Biochemist: What is the target?

Structural biologist: It is a DUF427 domain-containing protein from Actinomycetes, possibly just one domain of it. The site combines strands with neighboring loops, and the binder is an 88-residue minibinder. Every structure and effect on binding described here comes from computation, not experiment.

Biochemist: Here is the target sequence: MDALRSHRHVRIELDDVLLAETECPVLLFETGLPTRYYIDRTDIDFSHLKPSPTQTICPYKGITSGYWSVEIGERLHPDLAWTYRHPTISVVEIAGMVAFYNEKLDIYVDQALLSRPSTHFG

And here is the starting binder: GNFYLKMTKKQVIEWAKEEIKQLASDAQKYLEKKDYFKKKNLSKEELELYNFYKYAYSMYVRMKNILKLLKEQKSSDDTEYKVFFGSP

How do they meet?

Structural biologist: The binder's second strand pairs with the backbone of target Ile57, while its helices cover target Ile57, Pro59, Tyr60 and Ile63. At the binder's tail, Pro88 rests among target aromatics, including Trp82, Tyr101 and Phe121, and its backbone hydrogen-bonds to target Lys61 and Tyr84.

Biochemist: What do the binder mutations N65H and S87G do together?

Structural biologist: This design outperforms the start in silico and becomes the reference. In the second helix, Asn65 hydrogen-bonds to the backbone of target His86. His65 keeps that bond, adds one to the backbone of target Pro87, and lays its ring against Pro87 and Thr88. In the tail, Gly87 gives up the serine's bonds to target Glu30 and Arg36. This design alone cannot apportion the credit.

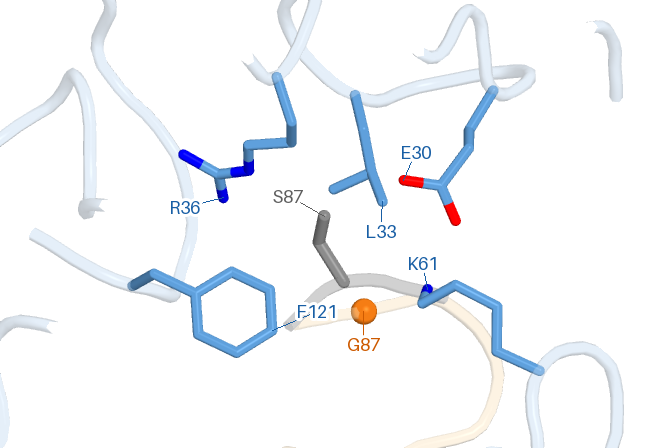
S87G near target Glu30, Arg36 and Phe121, with the old side chain gray, the new orange and the target's residues blue. Each close-up shows one of several predicted models, with close polar atoms joined by dashes; the description keeps to bonds found in a majority of the models.

Biochemist: What about R62N, in the second helix?

Structural biologist: It is computed to be favorable and is carried forward. Arg62 packs against target Tyr60 and Thr88, bonding to Ser90 and the Tyr60 backbone. Asn62 still touches Thr88 but bonds to the backbone of target Pro59, which binder Met59 now also contacts. A short polar side chain may let the helix settle better on this loop.

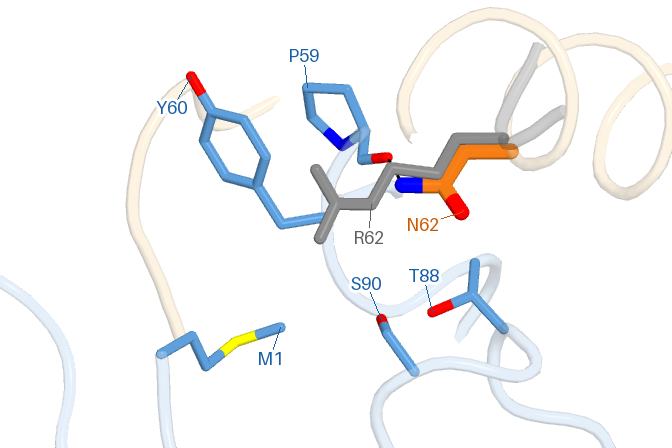
R62N with target Pro59, Tyr60, Thr88 and Ser90.

Biochemist: And Y55F, earlier in that helix?

Structural biologist: It is predicted to be harmless but no help, so the reference stands. Binder Tyr55 only grazes target Tyr60. Phenylalanine, lacking the hydroxyl, packs against it, but that contact apparently counts for little.

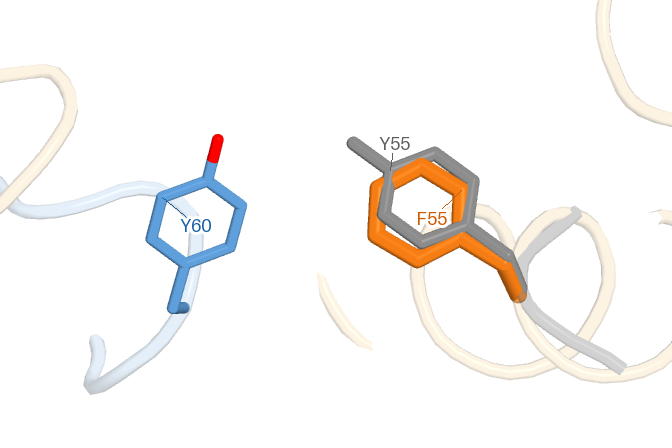
Y55F beside target Tyr60.

Biochemist: What happens when G87S restores the tail's serine?

Structural biologist: The design performs like the reference in silico, and glycine stays. Ser87 turns the glycine's faint contacts into a hydrogen bond with target Arg36 and packing on Phe121. Since either residue serves, His65 probably supplied the earlier gain.

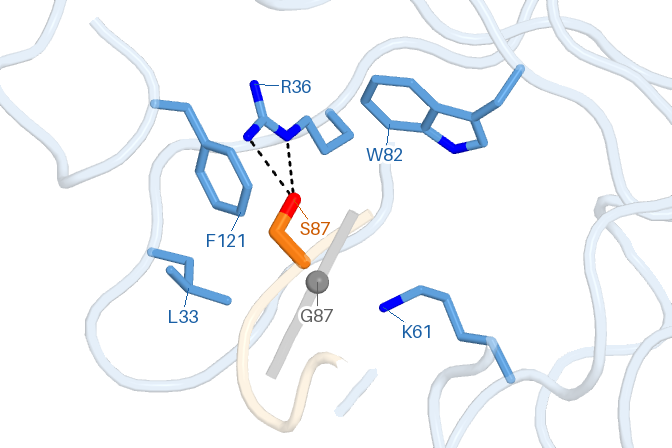
G87S near target Arg36, Lys61 and Phe121.

Biochemist: How does E80S fare, in the second strand?

Structural biologist: It is computed to be neutral and is not kept. Glutamate and serine both just brush target Gln55, so this negative charge seems dispensable. Binder Lys82 also stops packing on target Thr56, without evident cost.

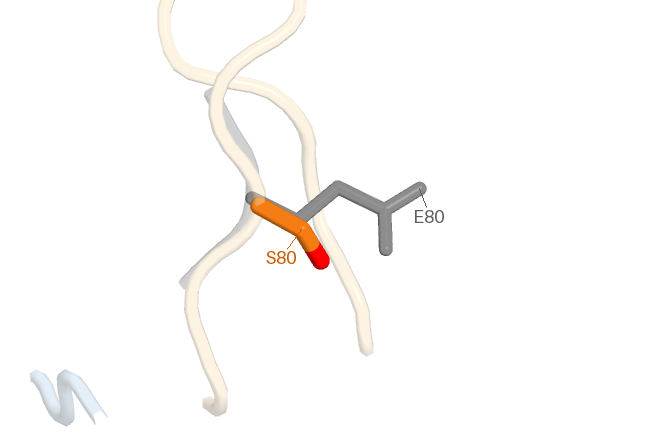
E80S, with no target residue close enough to be drawn.

Biochemist: And L69I, in the second helix?

Structural biologist: The mutation is predicted to be harmless, without displacing the reference. Leu69 spans target Ile63 and His86, whereas Ile69 touches only Ile63. A hydrophobic side chain of the same size seems sufficient despite the different branching.

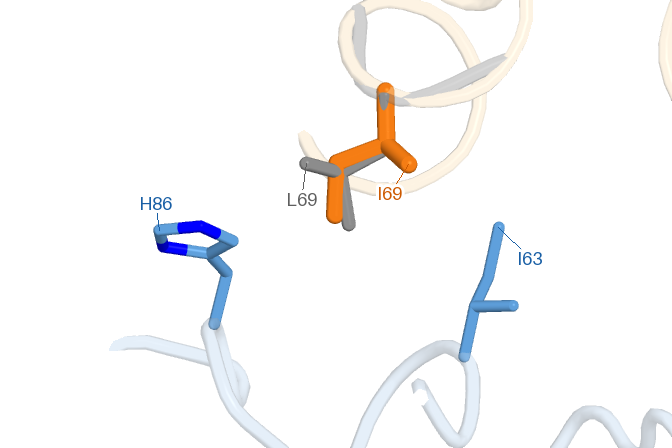
L69I with target Ile63 and His86.

Biochemist: What does Y81F do in the second strand?

Structural biologist: It is predicted to be helpful, giving a new reference with His65, Gly87, Asn62 and Phe81. Both rings pack against target Gln55, Ile57 and Ile63, and binder Gln73 gains a hydrogen bond to Gln55. Removing the hydroxyl may suit the greasy isoleucine surface, or may let that neighboring bond form.

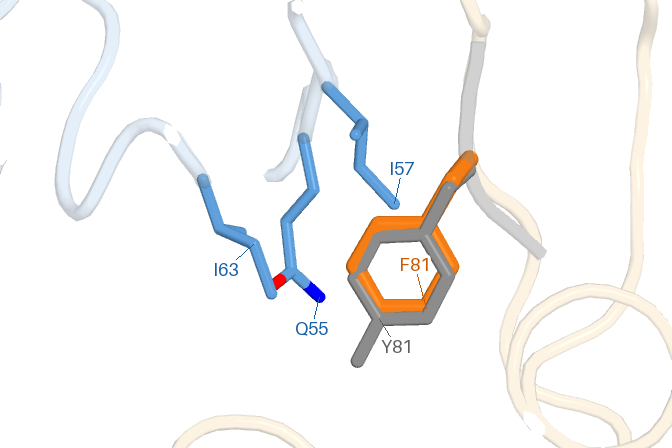
Y81F against target Gln55, Ile57 and Ile63.

Biochemist: And K82R, next door?

Structural biologist: In silico it matches the reference, and lysine stays. Both residues pair through their backbone with target Gln55 and Ile57 and pack on Thr56. Arginine also reaches target Thr54 and forms a salt bridge with Asp79. That bridge may gain little over leaving both charges in water.

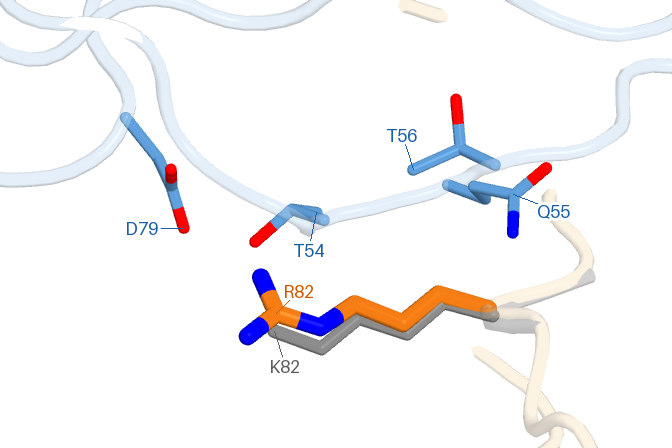
K82R with target Thr54, Gln55, Thr56 and Asp79.

Biochemist: What if Y55H accompanies K82R?

Structural biologist: The pair is computed to be neutral, and neither is adopted. Arg82 again bridges to target Asp79, while His55 loses the tyrosine's light touch on target Tyr60. Binder position 55 looks peripheral.

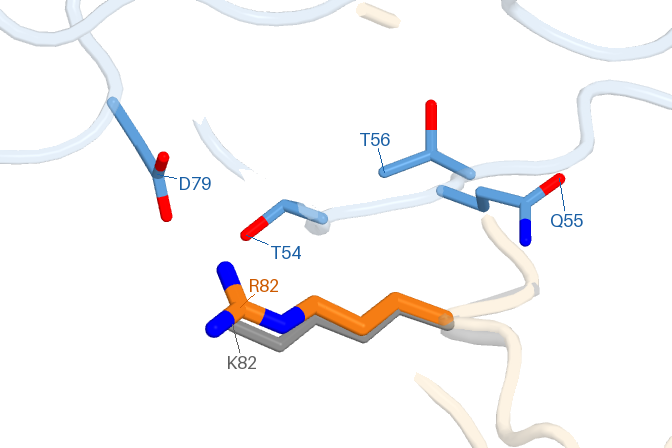
K82R, in the design with Y55H, near target Thr56 and Asp79.

Biochemist: What about G87W with P88Y, at the tail?

Structural biologist: This design underperforms in silico and is dropped. Pro88 fits against target Trp82, Tyr101 and Phe121, with backbone bonds to Lys61 and Tyr84. Tyr88 loses all of that, and both new rings merely skim the target around Tyr60. Binder Phe3 also leaves target His120 and Phe121. The enlarged tail probably no longer fits its pocket, though either mutation could be responsible.

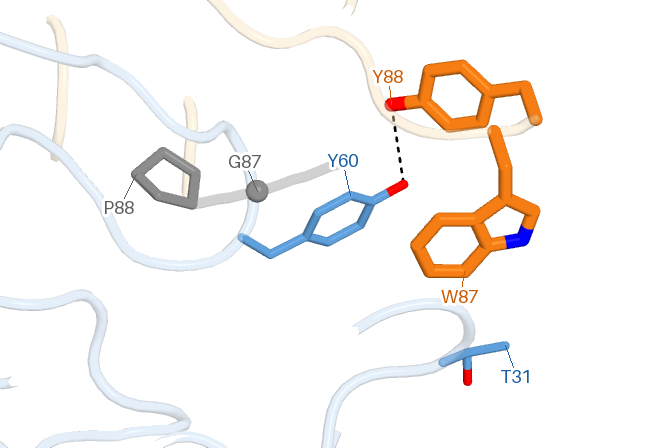
P88Y and G87W near target Thr31 and Tyr60, with the old binder laid onto the new pose.

Biochemist: How about Y60H, in the binder's second helix?

Structural biologist: It is predicted to be harmless, and the reference is unchanged. Neither tyrosine nor histidine makes lasting contact with the target, so the swap has little to act on.

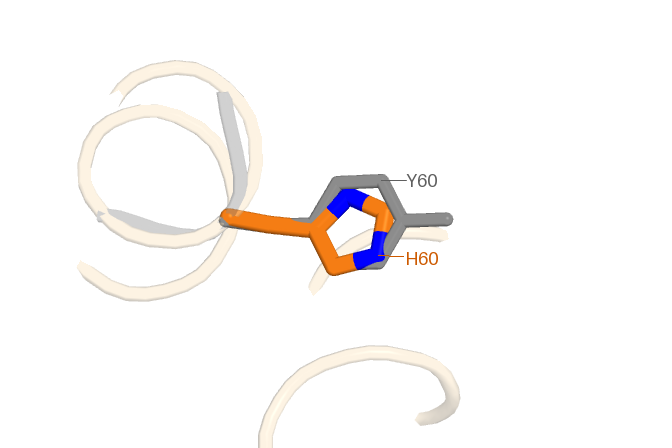
Y60H on the binder, with no target residue close enough to be drawn.

Biochemist: And Q73N together with P88Y?

Structural biologist: The combination is computed to be strongly unfavorable and is discarded. In the loop after the second helix, the shorter Asn73 loses the glutamine's hydrogen bond to target Gln55. Tyr88 holds no stable contact in place of the proline's packing and bonds. Both designs containing Tyr88 lose that anchor, which casts suspicion on it, but neither isolates it.

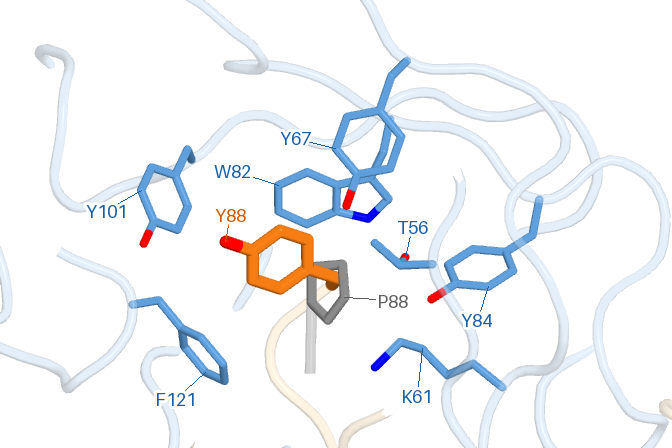
P88Y with target Lys61, Trp82, Tyr84, Tyr101 and Phe121.

Biochemist: What does L69F do?

Structural biologist: It underperforms the reference in silico by a wide margin, so leucine stays. Phe69 still touches target Ile63 but trades His86 for Gln55. Binder His65 loses its bonds to the target's His86 and Pro87 backbone, and binder Val12 leaves target Ile57. New contacts with target Ile89 and Ser90 evidently do not compensate. Since isoleucine is tolerated, the ring's bulk probably pushes the helix out of position.

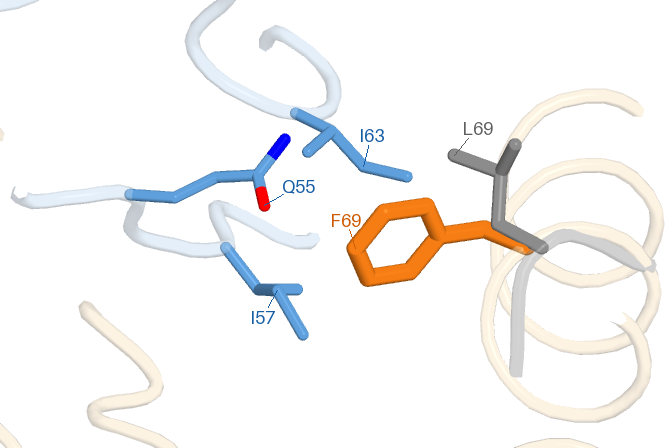
L69F near target Gln55, Ile57 and Ile63, with the old binder laid onto the new pose.

Biochemist: And G86L, in the tail?

Structural biologist: It is computed to be neutral and is not carried forward. Gly86 has only glancing contacts, while Leu86 packs on target Leu33 and His120 and bonds to His120 through its backbone. Binder Phe3 loses target Phe121, however, which may offset the gain.

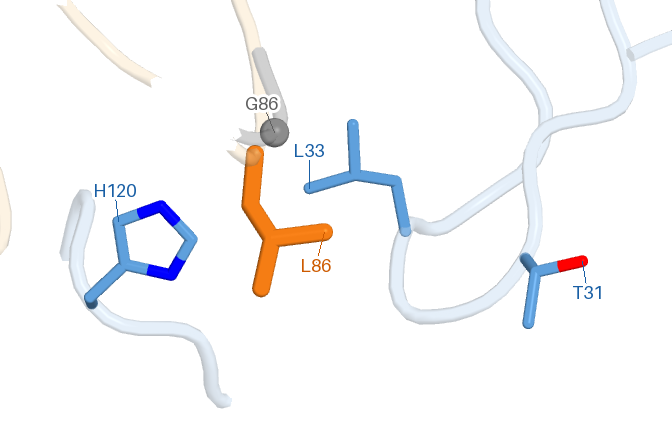
G86L with target Thr31, Leu33 and His120.

Biochemist: What about E80Q with F81H?

Structural biologist: Together they are predicted to be harmful, and the reference holds. Gln80 loses a marginal contact with target Gln55. His81 keeps only target Ile57 of the phenylalanine's partners, and binder Lys82 loses its backbone pairing with Gln55. Because position 80 tolerates serine, the smaller, more polar ring at 81 is the likelier cause, although it is not tested alone.

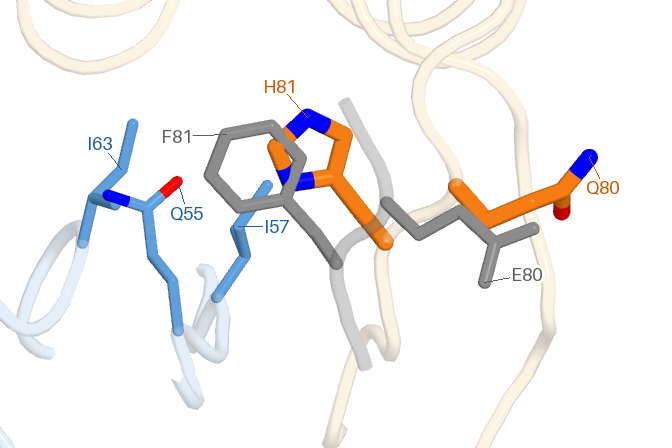
F81H and E80Q near target Gln55, Ile57 and Ile63.

Biochemist: And F81W?

Structural biologist: It is computed to be highly unfavorable and is not kept. Tryptophan touches the same target residues as phenylalanine, namely Gln55, Ile57 and Ile63, so the contacts do not explain the drop. Its larger ring may simply fit less comfortably.

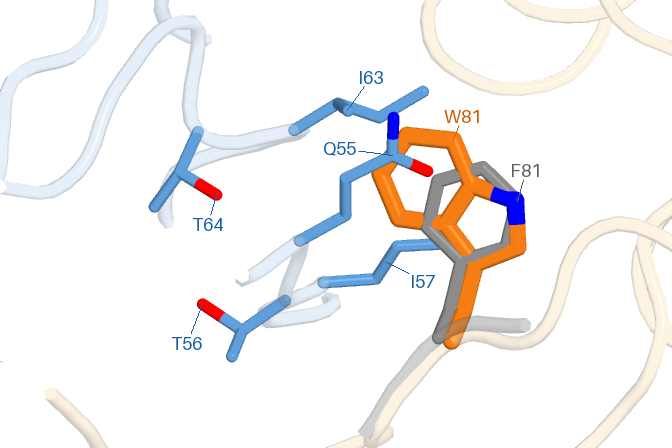
F81W with target Gln55, Ile57 and Ile63.

Biochemist: Which design is best overall?

Structural biologist: The one carrying R62N, N65H, Y81F and S87G far outperforms the start in silico, with a confidently predicted interface. Its sequence is: GNFYLKMTKKQVIEWAKEEIKQLASDAQKYLEKKDYFKKKNLSKEELELYNFYKYAYSMYVNMKHILKLLKEQKSSDDTEFKVFFGGP

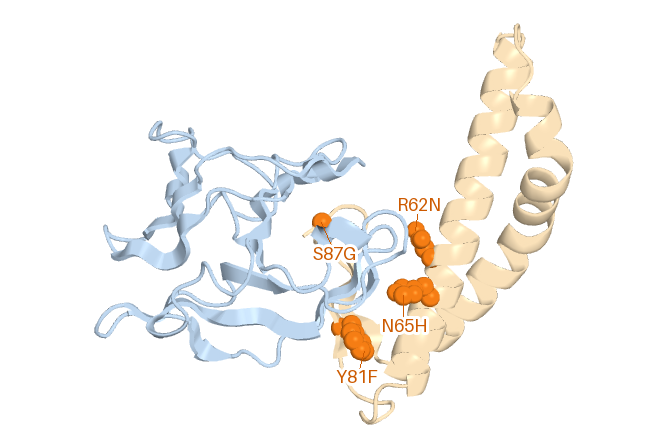
The final complex, with the target pale blue, the binder pale orange and side chains that differ from the start as orange spheres.

Biochemist: So what does this target want from a binder?

Structural biologist: The predictions favor a strand whose residues 82 and 84 pair with the target's backbone at Gln55 and Ile57, beside hydrophobic side chains covering target Ile57, Pro59 and Ile63. Binder position 81 does best with phenylalanine, and position 69 with leucine or isoleucine. They also favor compact polar groups that reach the backbone of the target's loops: binder Asn62 for Pro59, and probably His65 for His86 and Pro87. Binder Pro88 in the aromatic pocket and Gln73 bonded to target Gln55 look worth preserving.

Binder positions 55, 60, 80, 82 and 86 tolerate the mutations tried on them singly, but extra contacts there bring no predicted gain. The predictions argue against phenylalanine at 69 and tryptophan at 81 and, less certainly, against histidine at 81 and bulky rings at the tip of the tail.